The binder covered a surface of a bacterial SnoaL-like domain-containing protein made up of a helix, neighbouring strands and several loops rich in acidic residues. It was a 123-residue nanobody, numbered here sequentially rather than by an antibody scheme.

Target sequence: MSDKNKAILEEANAAIAEGNNEGFLSCCTDDTEWMFVGDKTLKGKEAVRQYMAMTYIEPPKFMVSNLIAEGNFVTALGDITMKDEDGKAAHYSYCDIWRFRDGKIVELRAFVIKT

Starting nanobody: DVQLVESGGGLVQPGGSLRLSCAASGFTLSRLNAGWFRQAPGKEREFIGAIDSDSGRTFYAVSVKGRFTISRDNSKNTLYLQMNSLRPEDTAVYYCAALRLSRRTGGPGDFYWGQGTLVTVSS

Here is the predicted structure of the unmutated complex.
């Protein structure tokens, strides 16, 4: 169960890396949420789609250091480079907690720190 | 204060061309990622394409690639959508959008939308 969820996340992340946002979204439930802890929550697949479309114009440069799976959760540790609010490259370290339901992503709880 | 205003929509025959404009006020458009979405009657809003704030590189949905071109005029703080080889399925309300990312997390800061402009492609 947990090994299957880890593989699903790896496939979903590979889609993002290739610029295929819809490939990632196909792994999500319609009510999926992206919770940026300490910031805003994107509620629903459409909100996530719009964020990805406007943020991932070029596929993000991210590195996954570890994947830790237990039960319905997969935790991803890594780093990502994104544009900040001024349009400049910014580097972040993240701990992303992905929750699954029936092989679909229902939630991201993201703890992200600018480095 | 912050405003996006689309213009240039209208009725056009299949195979025709139309250029949409999106004038931004209250912020510098070139500092944010900006793009276009559309929504046909009874359908969900569809991403069309976007332009990167720094590099100016563009990305397009498969449905419009090769037919639509996004550009921006920084001196006029205006985003454009050039639509060529228009088809009836391109009929929709077209929305301009801009996204300011959170400095803290890279997540969503402010998401700005225009009111939309109607494009009808019909004989």
């Amino acid at each position: 169960m947990s090994d299957k969820n880890k593989a699903i996340l790896e496939e979903a992340n590979a889609a993002i890396a290739e610029g295929n946002n819809e490939g990632f979204l196909s792994c999500c439930t319609d009510d999926t949420e992206w919770m940026f802890v300490g910031d805003k929550t994107l509620k629903g697949k459409e909100a996530v789609r719009q964020y990805m479309a406007m943020t991932y114009i070029e596929p993000p440069k991210f590195m996954v250091s570890n994947l830790i799976a237990e039960g319905n959760f997969v935790t991803a540790l890594g780093d990502i480079t994104m544009k900040d609010e001024d349009g400049k490259a910014a580097h972040y370290s993240y701990c992303d907690i992905w929750r699954f339901r029936d092989g679909k992503i229902v939630e991201l709880r993201a703890f992200v720190i600018k480095t | 204060d912050v405003q996006l205003v689309e213009s240039g929509g209208g009725l056009v025959q299949p195979g025709g061309s139309l250029r949409l404009s999106c004038a931004a006020s209250g912020f510098t458009l070139s500092r944010l990622n900006a793009g276009w979405f559309r929504q046909a009657p009874g359908k969900e809003r569809e991403f069309i394409g976007a332009i990167d704030s720094d590099s100016g590189r563009t990305f397009y949905a498969v449905s419009v690639k090769g037919r639509f071109t996004i550009s921006r005029d920084n001196s006029k703080n205006t985003l454009y959508l050039q639509m060529n080889s228009l088809r009836p399925e391109d009929t929709a309300v077209y929305y301009c959008a801009a996204l300011r990312l959170s400095r803290r997390t890279g997540g969503p800061g402010d998401f700005y939308w225009g009111q939309g402009t109607l494009v009808t492609v019909s004989s």

All structures and effects on binding were computed, not measured. Each mutant was ranked against the template, meaning the best design up to that point.

## Mutant 1: Gly109Asp

Gly109 in CDR3 made a backbone hydrogen bond to target Lys40. The prediction was that Gly109Asp left binding about the same. Aspartate kept that bond, which probably did not depend on the side chain.

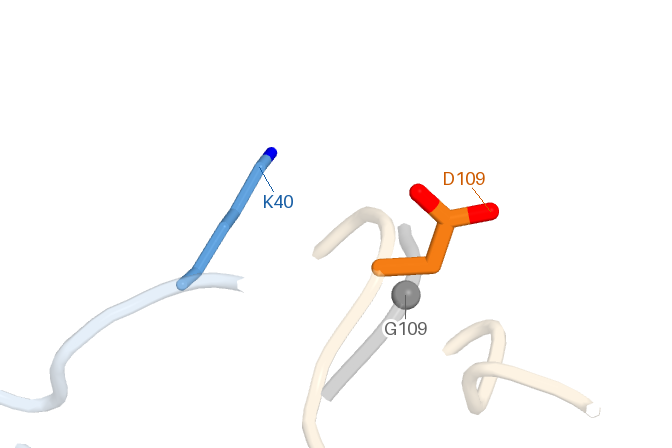
Gly109Asp beside target Lys40, with the old residue in gray, the new one in orange and the target in blue. Dashes in these pictures mark polar contacts in a single prediction; some don't hold up in repeat predictions, and the text doesn't count them.

## Mutant 2: Arg57Lys

Arg57 in CDR2 lay against target Glu58. The complex with the Arg57Lys mutant was predicted to be about as tight as the template's. Lysine kept the contact and added a salt bridge to Glu58, apparently with little net benefit.

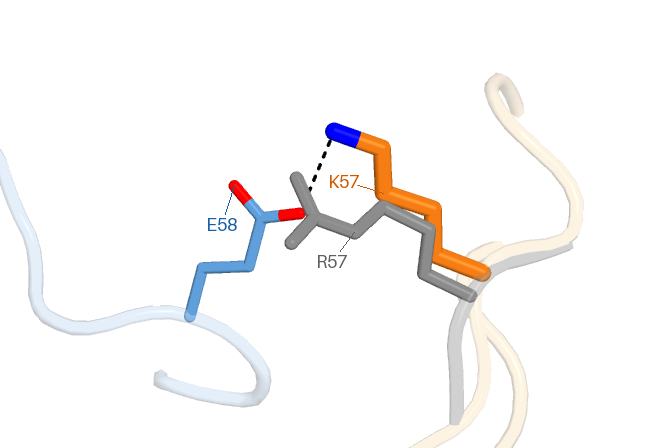
Arg57Lys beside target Glu58.

## Mutant 3: Asp52Gln

Asp52 in CDR2 touched target Ile57 and formed a salt bridge with target Lys83. In the Asp52Gln mutant, modelled binding was stronger, and it became the template. Glutamine kept the Ile57 contact but lost the bridge. Removing a negative charge near the target's acidic loops may have outweighed that loss.

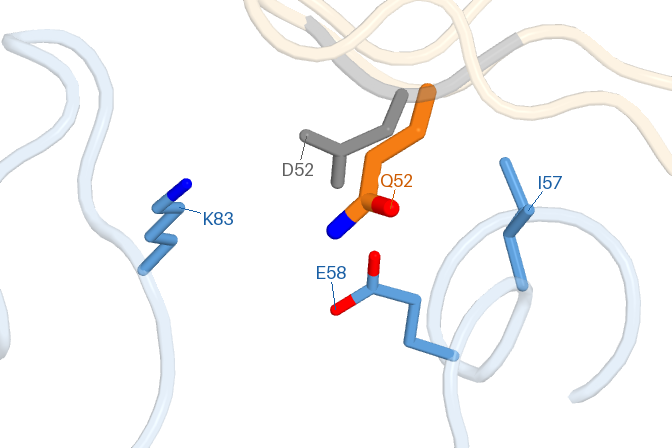
Asp52Gln with target Ile57, Glu58 and Lys83.

## Mutant 4: Ala34Ser

Ala34 in CDR1 only grazed target Met54. Ala34Ser was predicted to make little difference to binding. Serine remained just as peripheral, so its hydroxyl probably found no partner on the target.

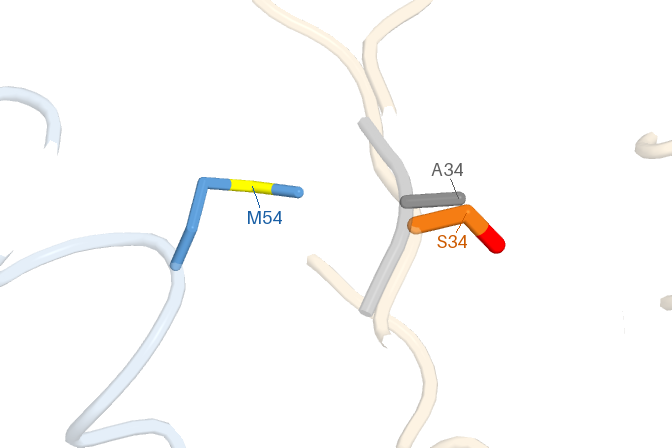
Ala34Ser near target Met54.

## Mutant 5: Pro108Val

Pro108 in CDR3 nestled against target Phe36, Leu42 and Tyr51. The Pro108Val complex was computed to be far weaker than the template's. Valine lost Phe36, and other CDR3 residues lost contacts with target Glu85, Tyr92 and Val112. The proline ring probably both fitted this hydrophobic patch and held the loop in shape.

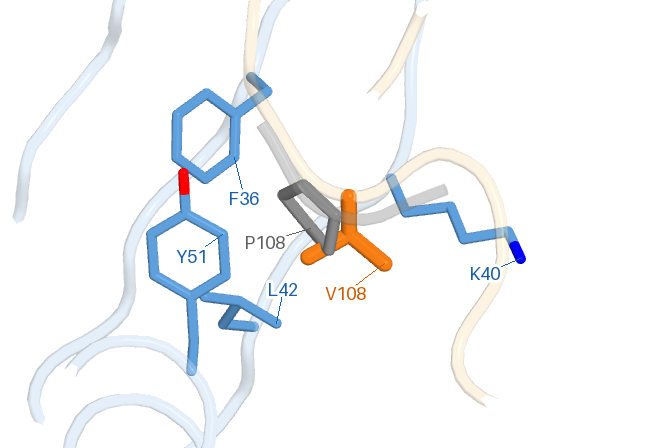
Pro108Val with target Phe36, Lys40, Leu42 and Tyr51.

## Mutant 6: Ile51Lys

Ile51 in CDR2 had only marginal contact with target Ile57. In the Ile51Lys mutant, predicted affinity stayed near the template's. Lysine hardly reached the target either, which suggested that its charge stayed outside the interface.

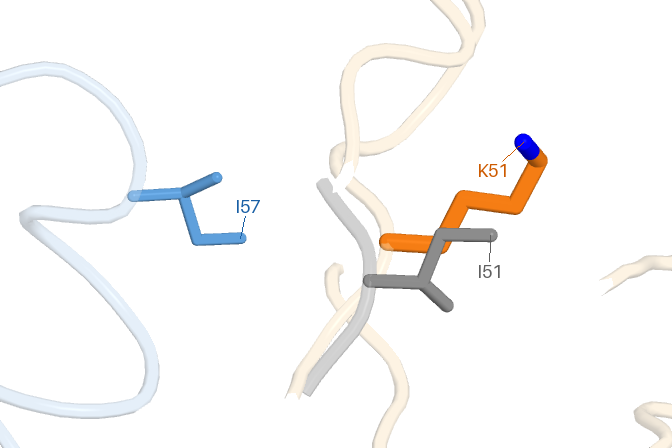
Ile51Lys near target Ile57.

## Mutant 7: Ala98Tyr

Ala98, at the start of CDR3, scarcely touched target Met54. The calculation indicated that Ala98Tyr weakened binding. Tyrosine only brushed target Met54 and Glu85. Binder Arg100 gained contact with Glu85, but binder Arg31 lost a salt bridge to target Asp86, so the bulky ring may have displaced nearby loops.

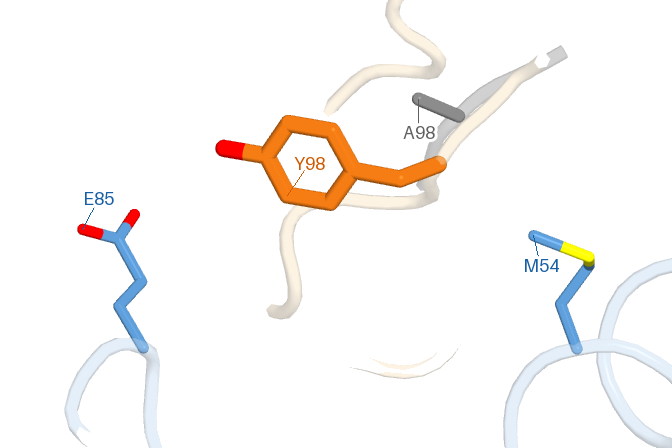
Ala98Tyr with target Met54 and Glu85.

## Mutant 8: Arg57Tyr

Arg57 in CDR2 still rested on target Glu58. The Arg57Tyr complex was predicted to be tighter, and the substitution was carried forward alongside Gln52. Tyrosine covered both Ile57 and Glu58 of the target, while binder Gln52 gained a hydrogen bond to the Glu58 backbone and binder Phe59 met target Ile57. A broad ring seemed to suit this loop better than flexible, charged arginine or lysine.

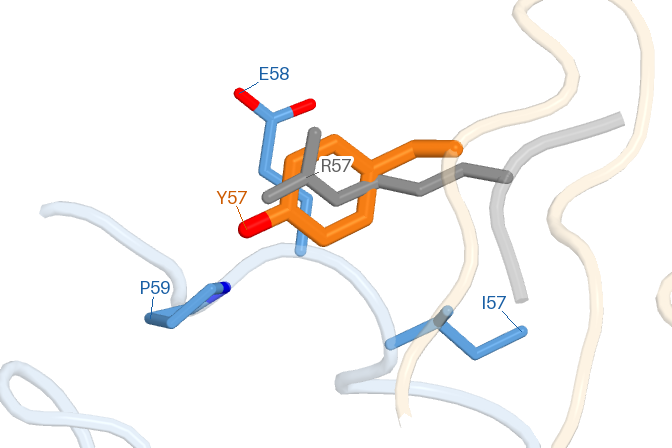
Arg57Tyr with target Ile57, Glu58 and Pro59.

## Mutant 9: Thr105Ser

Thr105 in CDR3 hydrogen-bonded to target Asp39 and packed against it and target Val112. In the Thr105Ser mutant, modelled binding was about as strong as in the template. Serine kept only the hydrogen bond, implying that the methyl group contributed little.

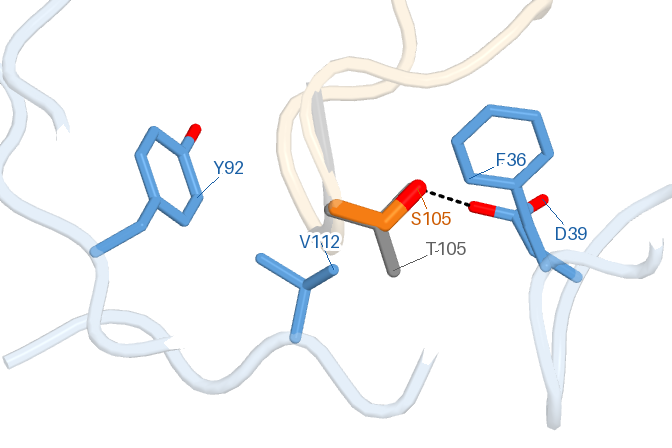
Thr105Ser with target Phe36, Asp39, Tyr92 and Val112.

## Mutant 10: Asp54Gly

Asp54 in CDR2, initially paired with target Lys83, by now only skimmed target Gly87. Asp54Gly was predicted to strengthen binding and joined the template. Glycine made a backbone-to-backbone hydrogen bond with target Glu85, which also gained a salt bridge from binder Arg31. Greater backbone freedom and one fewer negative charge probably let CDR2 approach this acidic loop.

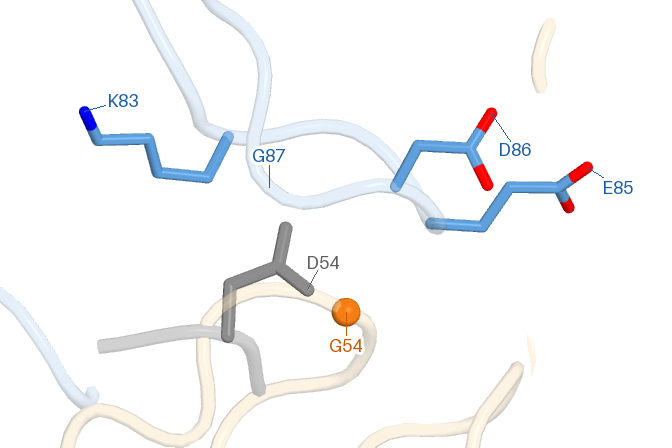
Asp54Gly with target Lys83, Glu85, Asp86 and Gly87.

## Mutant 11: Pro108Tyr

Pro108 in CDR3 still sat on target Phe36, Leu42 and Tyr51. The modelled Pro108Tyr complex held together far less tightly than the template's. Tyrosine kept those contacts and reached target Lys40, but the backbone hydrogen bond from binder Gly106 to Tyr51 was lost, as was binder Gln52's contact with target Lys83. Extra bulk apparently could not replace proline's control of loop shape.

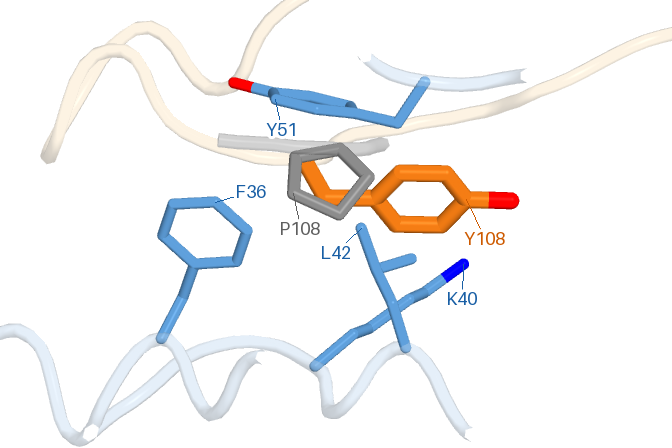
Pro108Tyr with target Phe36, Lys40, Leu42 and Tyr51.

## Mutant 12: Leu101Tyr

Leu101 in CDR3 leaned on Thr55 of the target helix. In the Leu101Tyr mutant, predicted binding was weaker than in the template. Tyrosine instead contacted target Met82 and Lys83, hydrogen-bonding to the latter's backbone. Binder Arg103 lost its salt bridge to target Glu85 and binder Thr105 left target Val112, suggesting that the larger ring shifted CDR3.

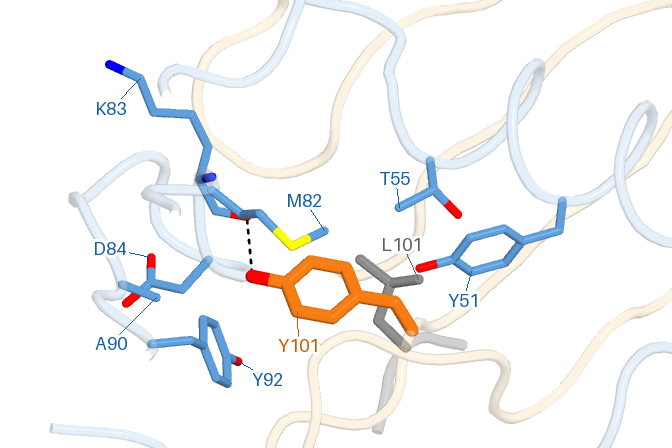
Leu101Tyr among target residues including Thr55, Met82 and Lys83.

## Mutant 13: Arg104Lys

Arg104 in CDR3 lay on target Gly38, hydrogen-bonded to its backbone and formed a salt bridge with target Asp39. Arg104Lys was expected from the calculation to leave binding essentially unchanged. Lysine retained just the hydrogen bond, so the other contacts were probably dispensable.

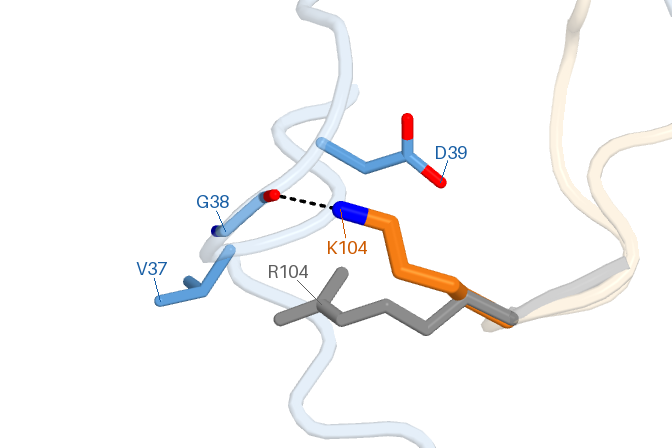
Arg104Lys with target Val37, Gly38 and Asp39.

## Mutant 14: Ser53Pro

Ser53 in CDR2 lightly touched target Asp84, Glu85 and Gly87. The Ser53Pro complex was predicted to be less tight than the template's. Proline packed against Glu85, but binder Asn33 lost its hydrogen bond to the backbone of target Met54. The rigid ring may have disturbed the adjacent CDR1.

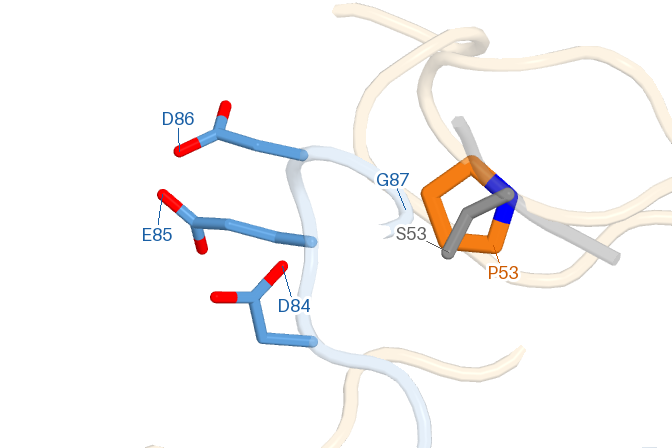
Ser53Pro with target Asp84, Glu85, Asp86 and Gly87.

## Mutant 15: Phe111Val

Phe111 in CDR3 covered Gln50 and Met54 on the target helix. In the Phe111Val mutant, computed binding was weaker than in the template. Valine made no lasting target contact and was probably too short to reach the helix. A new salt bridge between binder Arg100 and target Glu85 did not compensate.

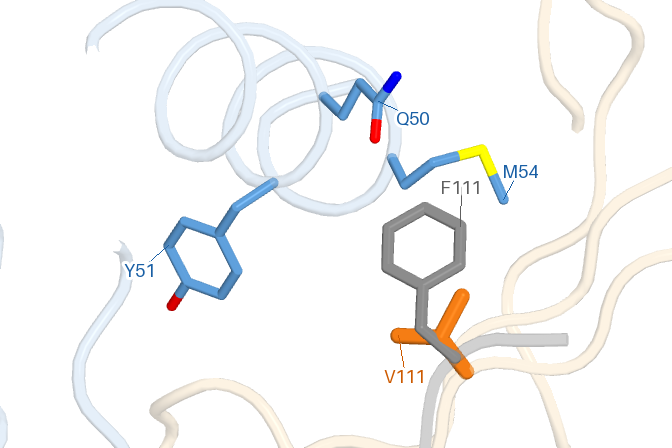
Phe111Val with target Gln50, Tyr51 and Met54.

## Mutant 16: Gly107Leu

Gly107 in CDR3 made glancing contact with target Phe36 and Tyr51. The prediction was that Gly107Leu weakened binding greatly. Leucine packed against target Phe36 and Val112, while contacts in the other loops were rearranged: binder Arg31 and Gln52 exchanged some interactions for others, and binder Phe59 left target Ile57. Making room for the side chain may have shifted the whole nanobody.

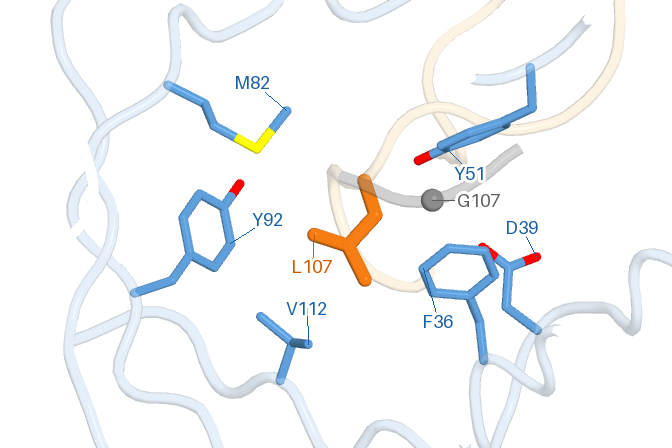
Gly107Leu among target residues including Phe36, Tyr51 and Val112.

## Mutant 17: Ser53Ala

Ser53 in CDR2 remained at the fringe of target Asp84, Glu85 and Gly87. The Ser53Ala complex was modelled as about as tight as the template's, and serine was kept. Alanine contacted Glu85 as proline had, but spared binder Asn33's hydrogen bond. Proline's penalty therefore probably came from its ring rather than the missing hydroxyl.

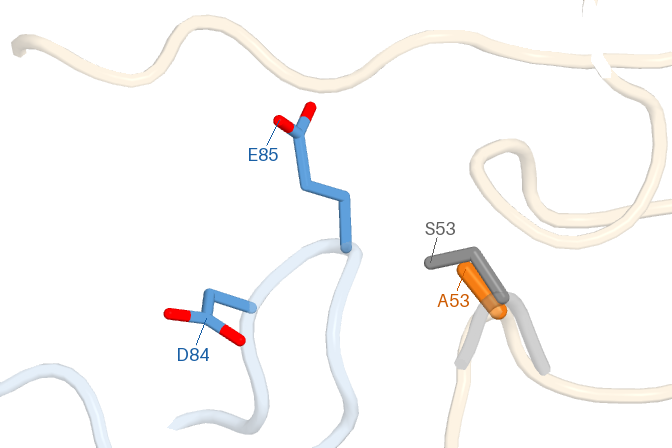
Ser53Ala with target Asp84 and Glu85.

## The final design and what the predictions favored

The best design carried Asp52Gln, Asp54Gly and Arg57Tyr, all in CDR2. Its predicted binding was far better than that of the starting nanobody, and its interface was modelled with confidence.

Final nanobody: DVQLVESGGGLVQPGGSLRLSCAASGFTLSRLNAGWFRQAPGKEREFIGAIQSGSGYTFYAVSVKGRFTISRDNSKNTLYLQMNSLRPEDTAVYYCAALRLSRRTGGPGDFYWGQGTLVTVSS

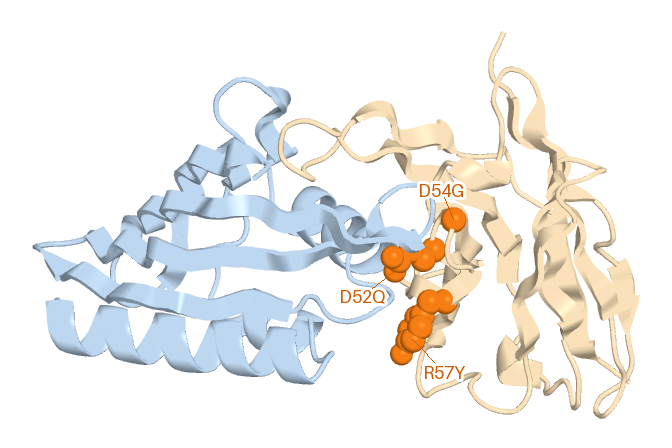
The final complex, with the target in pale blue, the binder in pale orange and the substituted residues as orange spheres.

The predictions favored a CDR3 closely fitted to the target's hydrophobic patch of Phe36, Leu42 and Tyr51, with glycine at binder position 107 and proline at 108. Replacing either caused the largest predicted losses. Along the target helix, they preferred binder Phe111 to a shorter side chain and Leu101 to a larger one. Near target Gly38 and Asp39, binder positions 104 and 105 accepted conservative substitutions that preserved hydrogen bonding.

In CDR2, the predictions favored neutral residues over aspartates facing the target's acidic loops: glutamine at binder position 52 and glycine at 54. They also favored a small serine or alanine at 53, and tyrosine at 57 to cover target Ile57 and Glu58. They argued against proline at binder position 53 and added bulk at 98, 101 or 107, where new local contacts came with losses elsewhere in the interface.